Biochemist: A lysine on one of the target's loops sits amid the contacts made by our starting minibinder. The target is a DUF1653 domain-containing protein from Limnoglobus roseus, possibly just one domain of it.

Target sequence: MTDEVKAGRYRHFKGQEYEVVDVACHHETKEAFVVYRALYGERLTWVRPVADFVARVDVPGGGSVARFLYIGTTCDEFPAEDSGDAREGDASA

Starting binder: QSIKKLYETALNLGKKYKDIDLKGIPAHAIIARGTVTIDGVTYNYTIQVSDSKKGLEVFLWPADDPPPPDDKNYIAVYFDKDNPDAPKFTKLN

Structure prediction before any mutation:
Amino acid sequence: MTDEVKAGRYRHFKGQEYEVVDVACHHETKEAFVVYRALYGERLTWVRPVADFVARVDVPGGGSVARFLYIGTTCDEFPAEDSGDAREGDASA
Amino acid sequence: QSIKKLYETALNLGKKYKDIDLKGIPAHAIIARGTVTIDGVTYNYTIQVSDSKKGLEVFLWPADDPPPPDDKNYIAVYFDKDNPDAPKFTKLN
């Protein structure tokens, strides 16, 4: 299994979603950065060191979770709308 | 905002789903998301199936929080469906 950062859709552990566009290297330091865009709000584009992007986070229910969970390719559709309603269970859960 | 009030709000949001059947729902699935207003301040929330699938984790963070990478300005509450009166809390700054 590759541990490289795949381009595509990711979900932050709080539930907010992003699209990873690419990984860029700083030309002086050679440090690699994930280039990703928020899929909510102003849809700003950000950079973050690869090690930080792929890190895991402790949560109160025990164990750890991926800071950013890969959830699909750019071909997957996820609702980007802000909704106060409970998510429909139209998928087989 | 009082941290106590935030934790109480997050716990109450999760308890609305205390009777949800988690059978067949994957860990980290978003059960609900939305906003809540506390003393005039709006917060985002998600409610997610815990990693263990034994309970729910509720994340709550300010709606005007800058989009990524603020991993610190949120609270989380976990409760086990079998022990709903013993919630666990994290405070991340």

Structural biologist: That lysine is Lys14, next to Phe13. The binder also covers the target's Val59 and Pro60, and aromatic residues including Tyr40 and Trp46. All structures and binding effects here are computed rather than measured.

Biochemist: The first mutant changes the binder by F59Q and Y74A. What happens?

Structural biologist: A large predicted loss. Both rings, one on strand 3 and one in a loop, lie against the target's Phe13 and Lys14. The mutant cannot be placed reliably, which suggests that this nonpolar cover matters, though the two mutations cannot be separated.

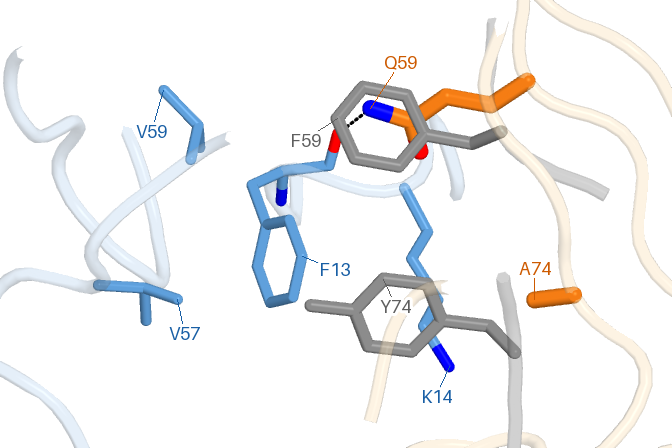
F59Q and Y74A near Phe13 and Lys14, with old side chains gray, new ones orange and target residues blue. These views use one predicted model apiece and draw its polar contacts as dashes; the text follows the consensus of the predictions, so the two can differ.

Biochemist: What about E57K with Y78M?

Structural biologist: It is expected to be a weaker binder. Glu57 on strand 3 and Tyr78 on strand 4 normally meet the target's stretch from Val59 to Gly61. The mutant's pose is again uncertain, so its contacts offer no explanation.

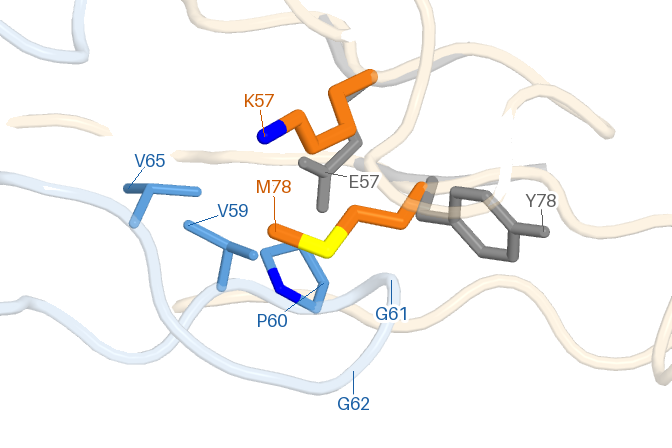
E57K and Y78M laid onto the earlier pose, near target Val59, Pro60 and Gly61.

Biochemist: And H28Q with E57L?

Structural biologist: A large predicted gain, making this the running best. In its loop, Gln28 keeps histidine's contacts with the target's Arg11 and Val65, reaches Leu69 and hydrogen-bonds to the Ala66 backbone. Leu57 gives up Pro60 and Gly61 but stays against Val59, plausibly a better partner for leucine than for a charged group. The pose shifts too, and the binder's Asp51 forms a salt bridge with Arg56, so neither mutation gets sole credit.

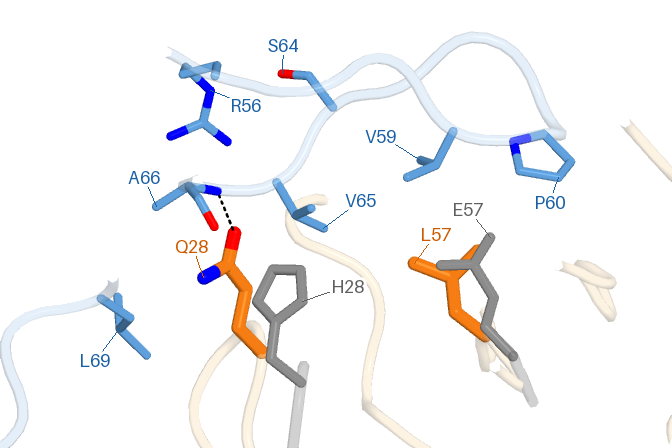
H28Q and E57L with target Val59, Val65, Ala66 and Leu69.

Biochemist: Building on that, what do T35S and L57Y do?

Structural biologist: They bring a large predicted loss. Position 35, on strand 1, has no lasting target contact either way. Tyr57 keeps the target's Val59 and adds Pro60, including a backbone hydrogen bond. Those additions don't explain the loss, though the ring may be too bulky here.

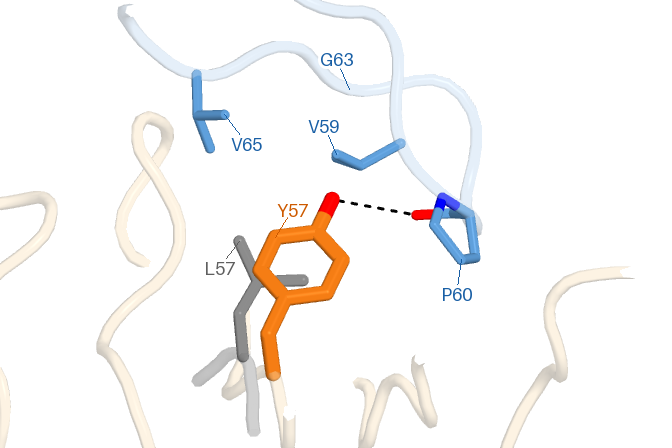
L57Y beside target Val59 and Pro60.

Biochemist: How does N73S with Y78R fare?

Structural biologist: It is expected to be a much weaker binder. Loop position 73 only grazes the target's Lys14, before and after. Arg78 hydrogen-bonds to the backbone of Pro60 and Gly62, but the pose moves and the binder's Lys88 leaves Pro60. A flat ring may suit that surface better than a flexible, charged chain.

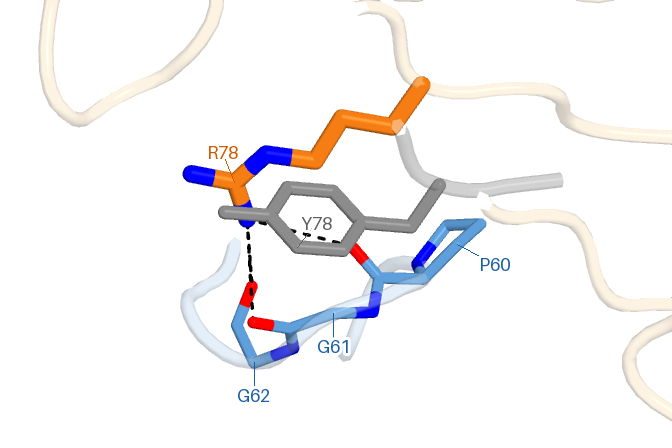
Y78R near target Pro60, Gly61 and Gly62.

Biochemist: Next, A32K and Q48R?

Structural biologist: A predicted loss. On strand 1, Lys32 just brushes the target's Glu81, where alanine had no steady partner. On strand 2, Arg48 keeps glutamine's bond to the Phe13 backbone and adds one to His12. However, the binder's Gln28 loses its bond to Arg11, and its Phe59 leaves Val59, so the new contacts may come at their expense.

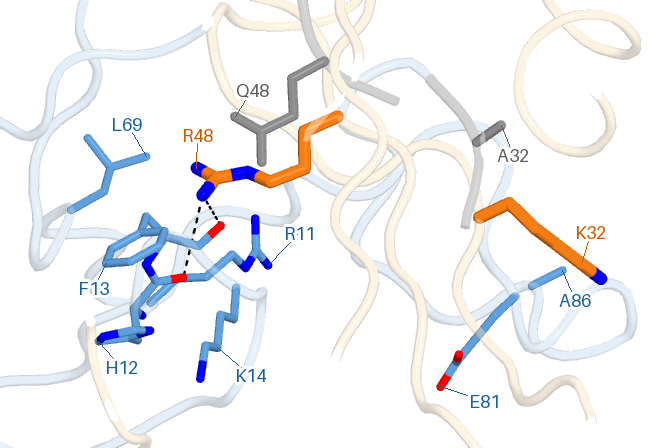
A32K and Q48R with target His12, Phe13 and Glu81.

Biochemist: What comes of P67D with T90N?

Structural biologist: This mutant is expected to be a stronger binder and becomes the running best. The loop's Pro67 simply rests against the target's Tyr40 and Trp46. Aspartate retains that contact and hydrogen-bonds to Tyr18 and Tyr40, whose hydroxyls are good donors for a carboxylate. Asn90, also in a loop, touches Pro60 as threonine did. The new bonds are a likely reason, although P67D is never tested alone.

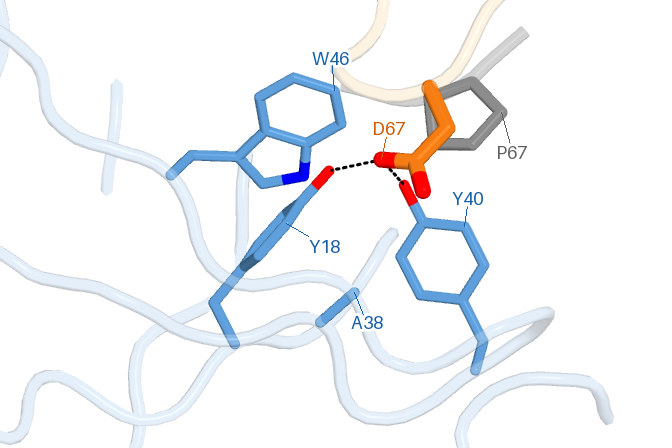
P67D among target Tyr18, Tyr40 and Trp46.

Biochemist: Then P68I and Y74F?

Structural biologist: That pair gives a predicted loss. The loop's Pro68 sits against the target's Trp46, whereas isoleucine only skims Tyr18 and Tyr40. Phe74 covers Phe13 and Lys14 as tyrosine did. The pose shifts and the binder's Pro69 leaves His12 and Gln16, so proline may be shaping this loop.

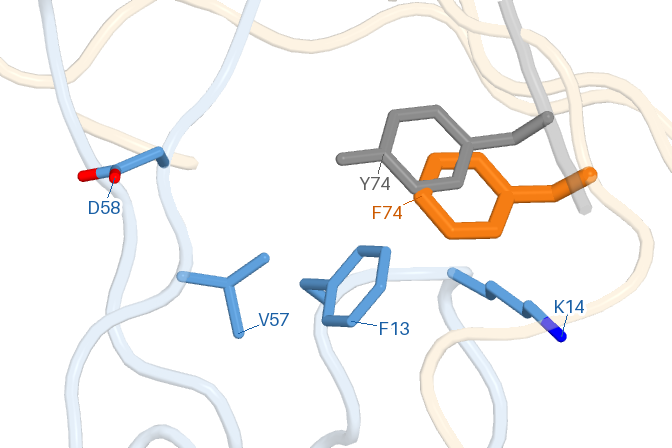
Y74F beside target Phe13 and Lys14.

Biochemist: And combining L57F with P69Q?

Structural biologist: A much weaker binder is expected. Phe57 spreads from the target's Val59 onto Pro60 and Val65. Gln69 gives up proline's contact with Gln16 and hydrogen-bonds to His12, Tyr36 and Arg48. But the pose changes, and the binder's Asp67 loses its bonds to Tyr18 and Tyr40. Either the larger ring or a looser loop could be responsible.

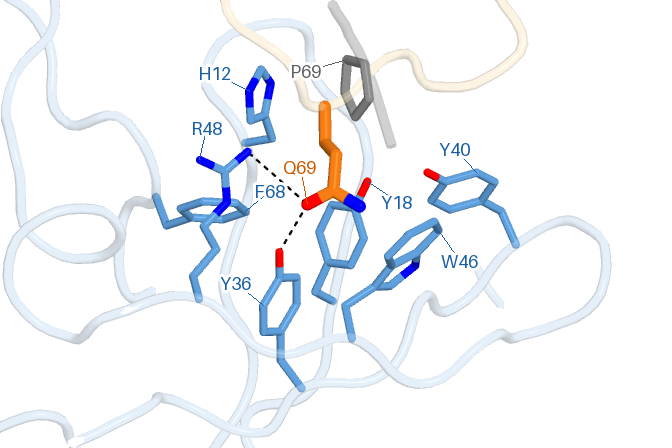
P69Q with target His12, Tyr18, Tyr36 and Arg48.

Biochemist: What do two lysines do, Q28K and P69K?

Structural biologist: The result is a predicted loss. Lys28 holds only the backbone bond to the target's Arg11. Lys69 abandons His12, Gln16 and Tyr18 to lie against Arg48. The pose shifts, breaking salt bridges to Arg56 and Lys14. Positive charges may be unwelcome so close to the target's arginines.

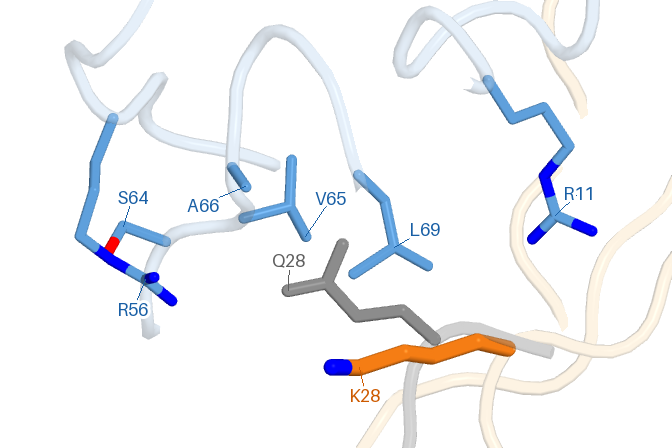
Q28K near target Arg11, Val65 and Leu69.

Biochemist: How about Q28L with A76L?

Structural biologist: Predicted binding is about unchanged, and the running best stays. Leu28 keeps the target's Arg11, Val65 and Leu69 but cannot form glutamine's bond to Ala66. Leu76, on strand 4, meets Pro60 as alanine did. The Ala66 bond seems dispensable, unless the second mutation compensates.

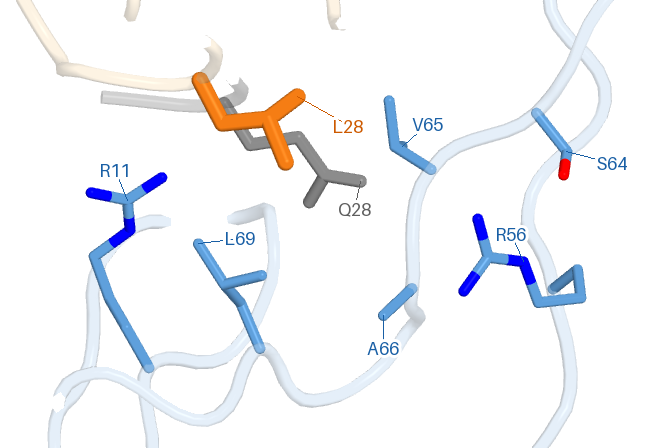
Q28L near target Val65, Ala66 and Leu69.

Biochemist: What is the outcome for Q48K and P68Y?

Structural biologist: It is expected to be a weaker binder. Lys48 still bonds to the target's Phe13 backbone, and Tyr68 still touches Trp46, so the immediate contacts explain little. The pose moves, however, bringing the binder's Arg33 near the like-charged Arg11 and parting its Asp65 from Lys14.

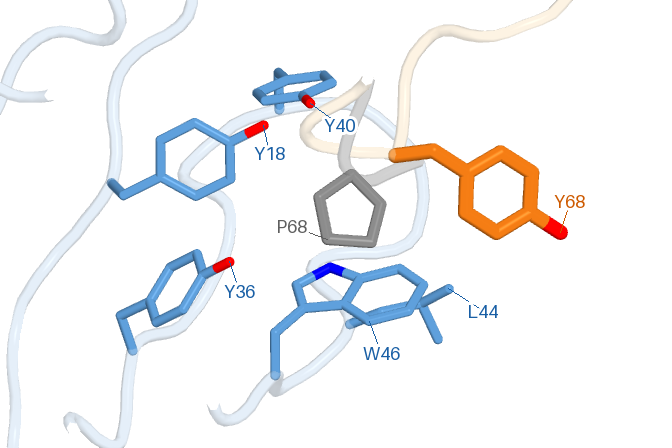
P68Y near target Tyr40 and Trp46.

Biochemist: And Q28D with P87S?

Structural biologist: A predicted loss. Asp28 retains the backbone bond to the target's Arg11 but loses Val65, Ala66 and Leu69. Loop position 87 has no lasting target contact with either residue. Charge may fit poorly beside that nonpolar patch, or removing the proline may affect the binder itself.

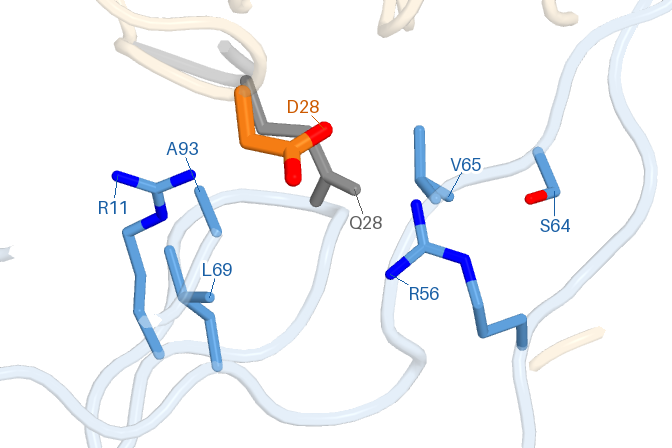
Q28D near target Arg11, Val65 and Leu69, with the old binder laid onto the new pose.

Biochemist: What follows from F59W and Y74D?

Structural biologist: A weaker binder is expected. Trp59 keeps phenylalanine's partners, the target's Phe13 and Val59. Asp74 trades tyrosine's cover of Phe13 and Lys14 for a salt bridge to Lys14. The pose shifts, and the binder's Gln48 loses its bond to Phe13. Pairing charges may not replace what the ring provides.

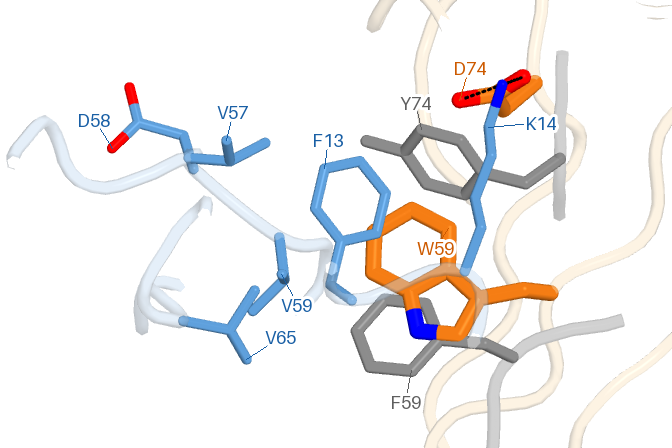
F59W and Y74D with target Phe13, Lys14 and Val59.

Biochemist: What if Q28L comes with K88A?

Structural biologist: There is essentially no predicted change, so we keep the running best. Here Leu28 holds only the backbone bond to the target's Arg11. Ala88, in a loop, keeps Pro60 but loses lysine's reach to Gly61. Since Lys28 and Asp28 shed the same contacts as this leucine, their charge or their accompanying mutations more likely explain those losses.

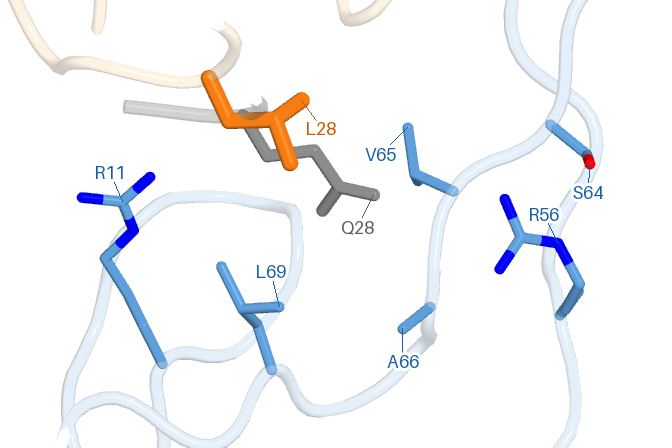
Q28L with target Arg11, Val65 and Leu69.

Biochemist: What about T46N and W61H?

Structural biologist: A predicted gain, and this becomes the running best. On strand 2, Thr46 hardly reaches the target's Phe13 and Lys14, while asparagine hydrogen-bonds to the backbone of both. On strand 3, His61 keeps tryptophan's contact with Lys14 and also bonds to its backbone. The binder's Arg33 gains a salt bridge to Glu17, although its Asp71 loses His12 and Arg48. Satisfying the target loop's backbone plausibly helps, with the credit undivided between the mutations.

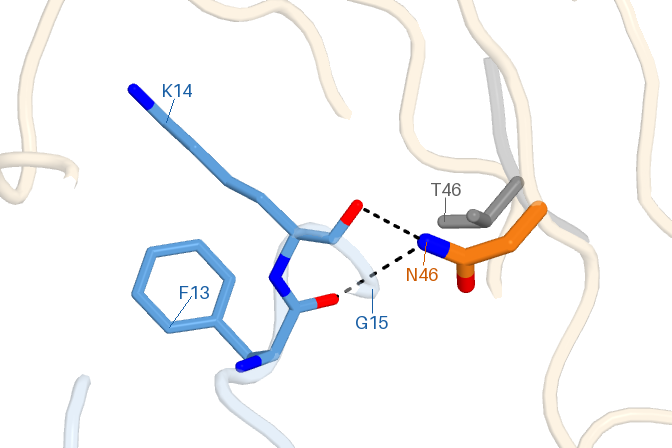
T46N beside target Phe13, Lys14 and Gly15.

Biochemist: From there, L57P and N90D?

Structural biologist: That mutant shows a large predicted loss. Pro57 loses leucine's hold on the target's Val59, and proline, lacking a backbone NH, may disturb strand 3. Asp90 touches Pro60 as asparagine did, but the binder's Lys88 comes away from Pro60 and Gly61.

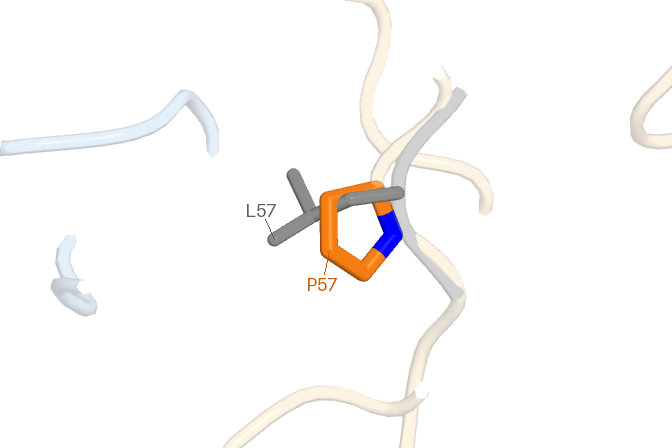
L57P, with the old binder laid onto the new pose and no target residue close enough to draw.

Biochemist: And D65N with A76G?

Structural biologist: It is expected to be a weaker binder. The loop's Asp65 forms a salt bridge with the target's Lys14 and a hydrogen bond with Gln16, while neutral asparagine holds neither. Gly76, without alanine's methyl group, scarcely meets Pro60. Either loss could matter.

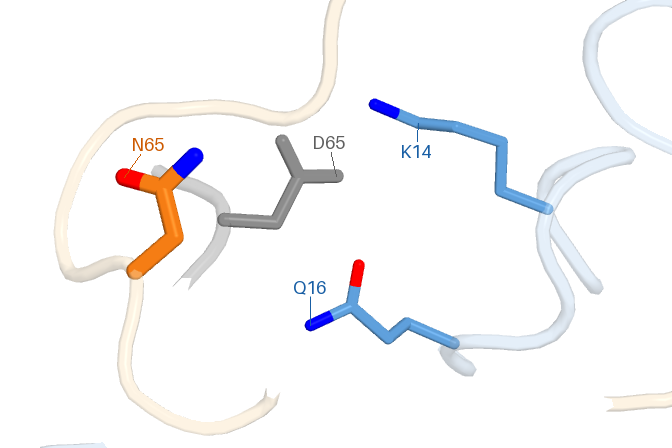
D65N near target Lys14 and Gln16.

Biochemist: Which design comes out best overall?

Structural biologist: The one carrying H28Q, E57L, P67D, T90N, T46N and W61H. It is expected to be a much stronger binder than the start, and its predicted interface is confident.

Final binder: QSIKKLYETALNLGKKYKDIDLKGIPAQAIIARGTVTIDGVTYNYNIQVSDSKKGLLVFLHPADDPDPPDDKNYIAVYFDKDNPDAPKFNKLN

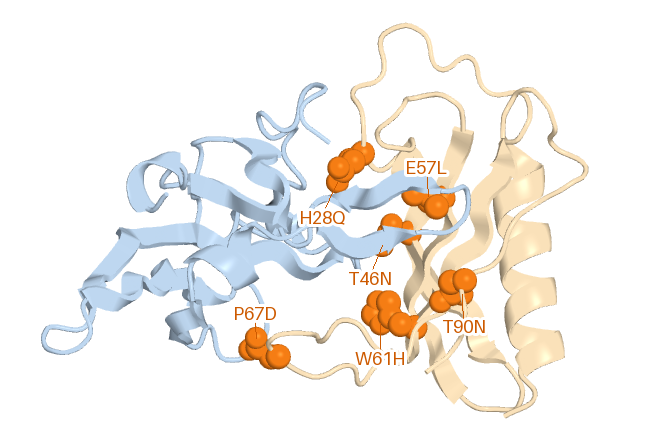
The whole final complex, with the target pale blue, the binder pale orange and side chains that differ from the start as orange spheres.

Biochemist: So what does this target want from a binder?

Structural biologist: The predictions favor surrounding its Phe13 and Lys14 with aromatic rings at binder positions 59 and 74, backbone-bonding side chains such as Asn46, Gln48 and His61, and a negative charge at 65. Its Tyr18, Tyr40 and Trp46 suit aspartate at binder position 67, followed by prolines at 68 and 69. Its Val59 suits leucine at 57, and its Pro60 and Gly61 suit tyrosine at 78. Binder position 28 accepts neutral glutamine or leucine.

The predictions disfavor aromatic rings, lysine or proline at 57, either charge at 28, positive charge at 48 or 78, and replacing the prolines at 68 and 69. Because mutations come in pairs, each preference is an inference. Extra contacts alone are a poor guide, especially when they displace those already holding the interface together.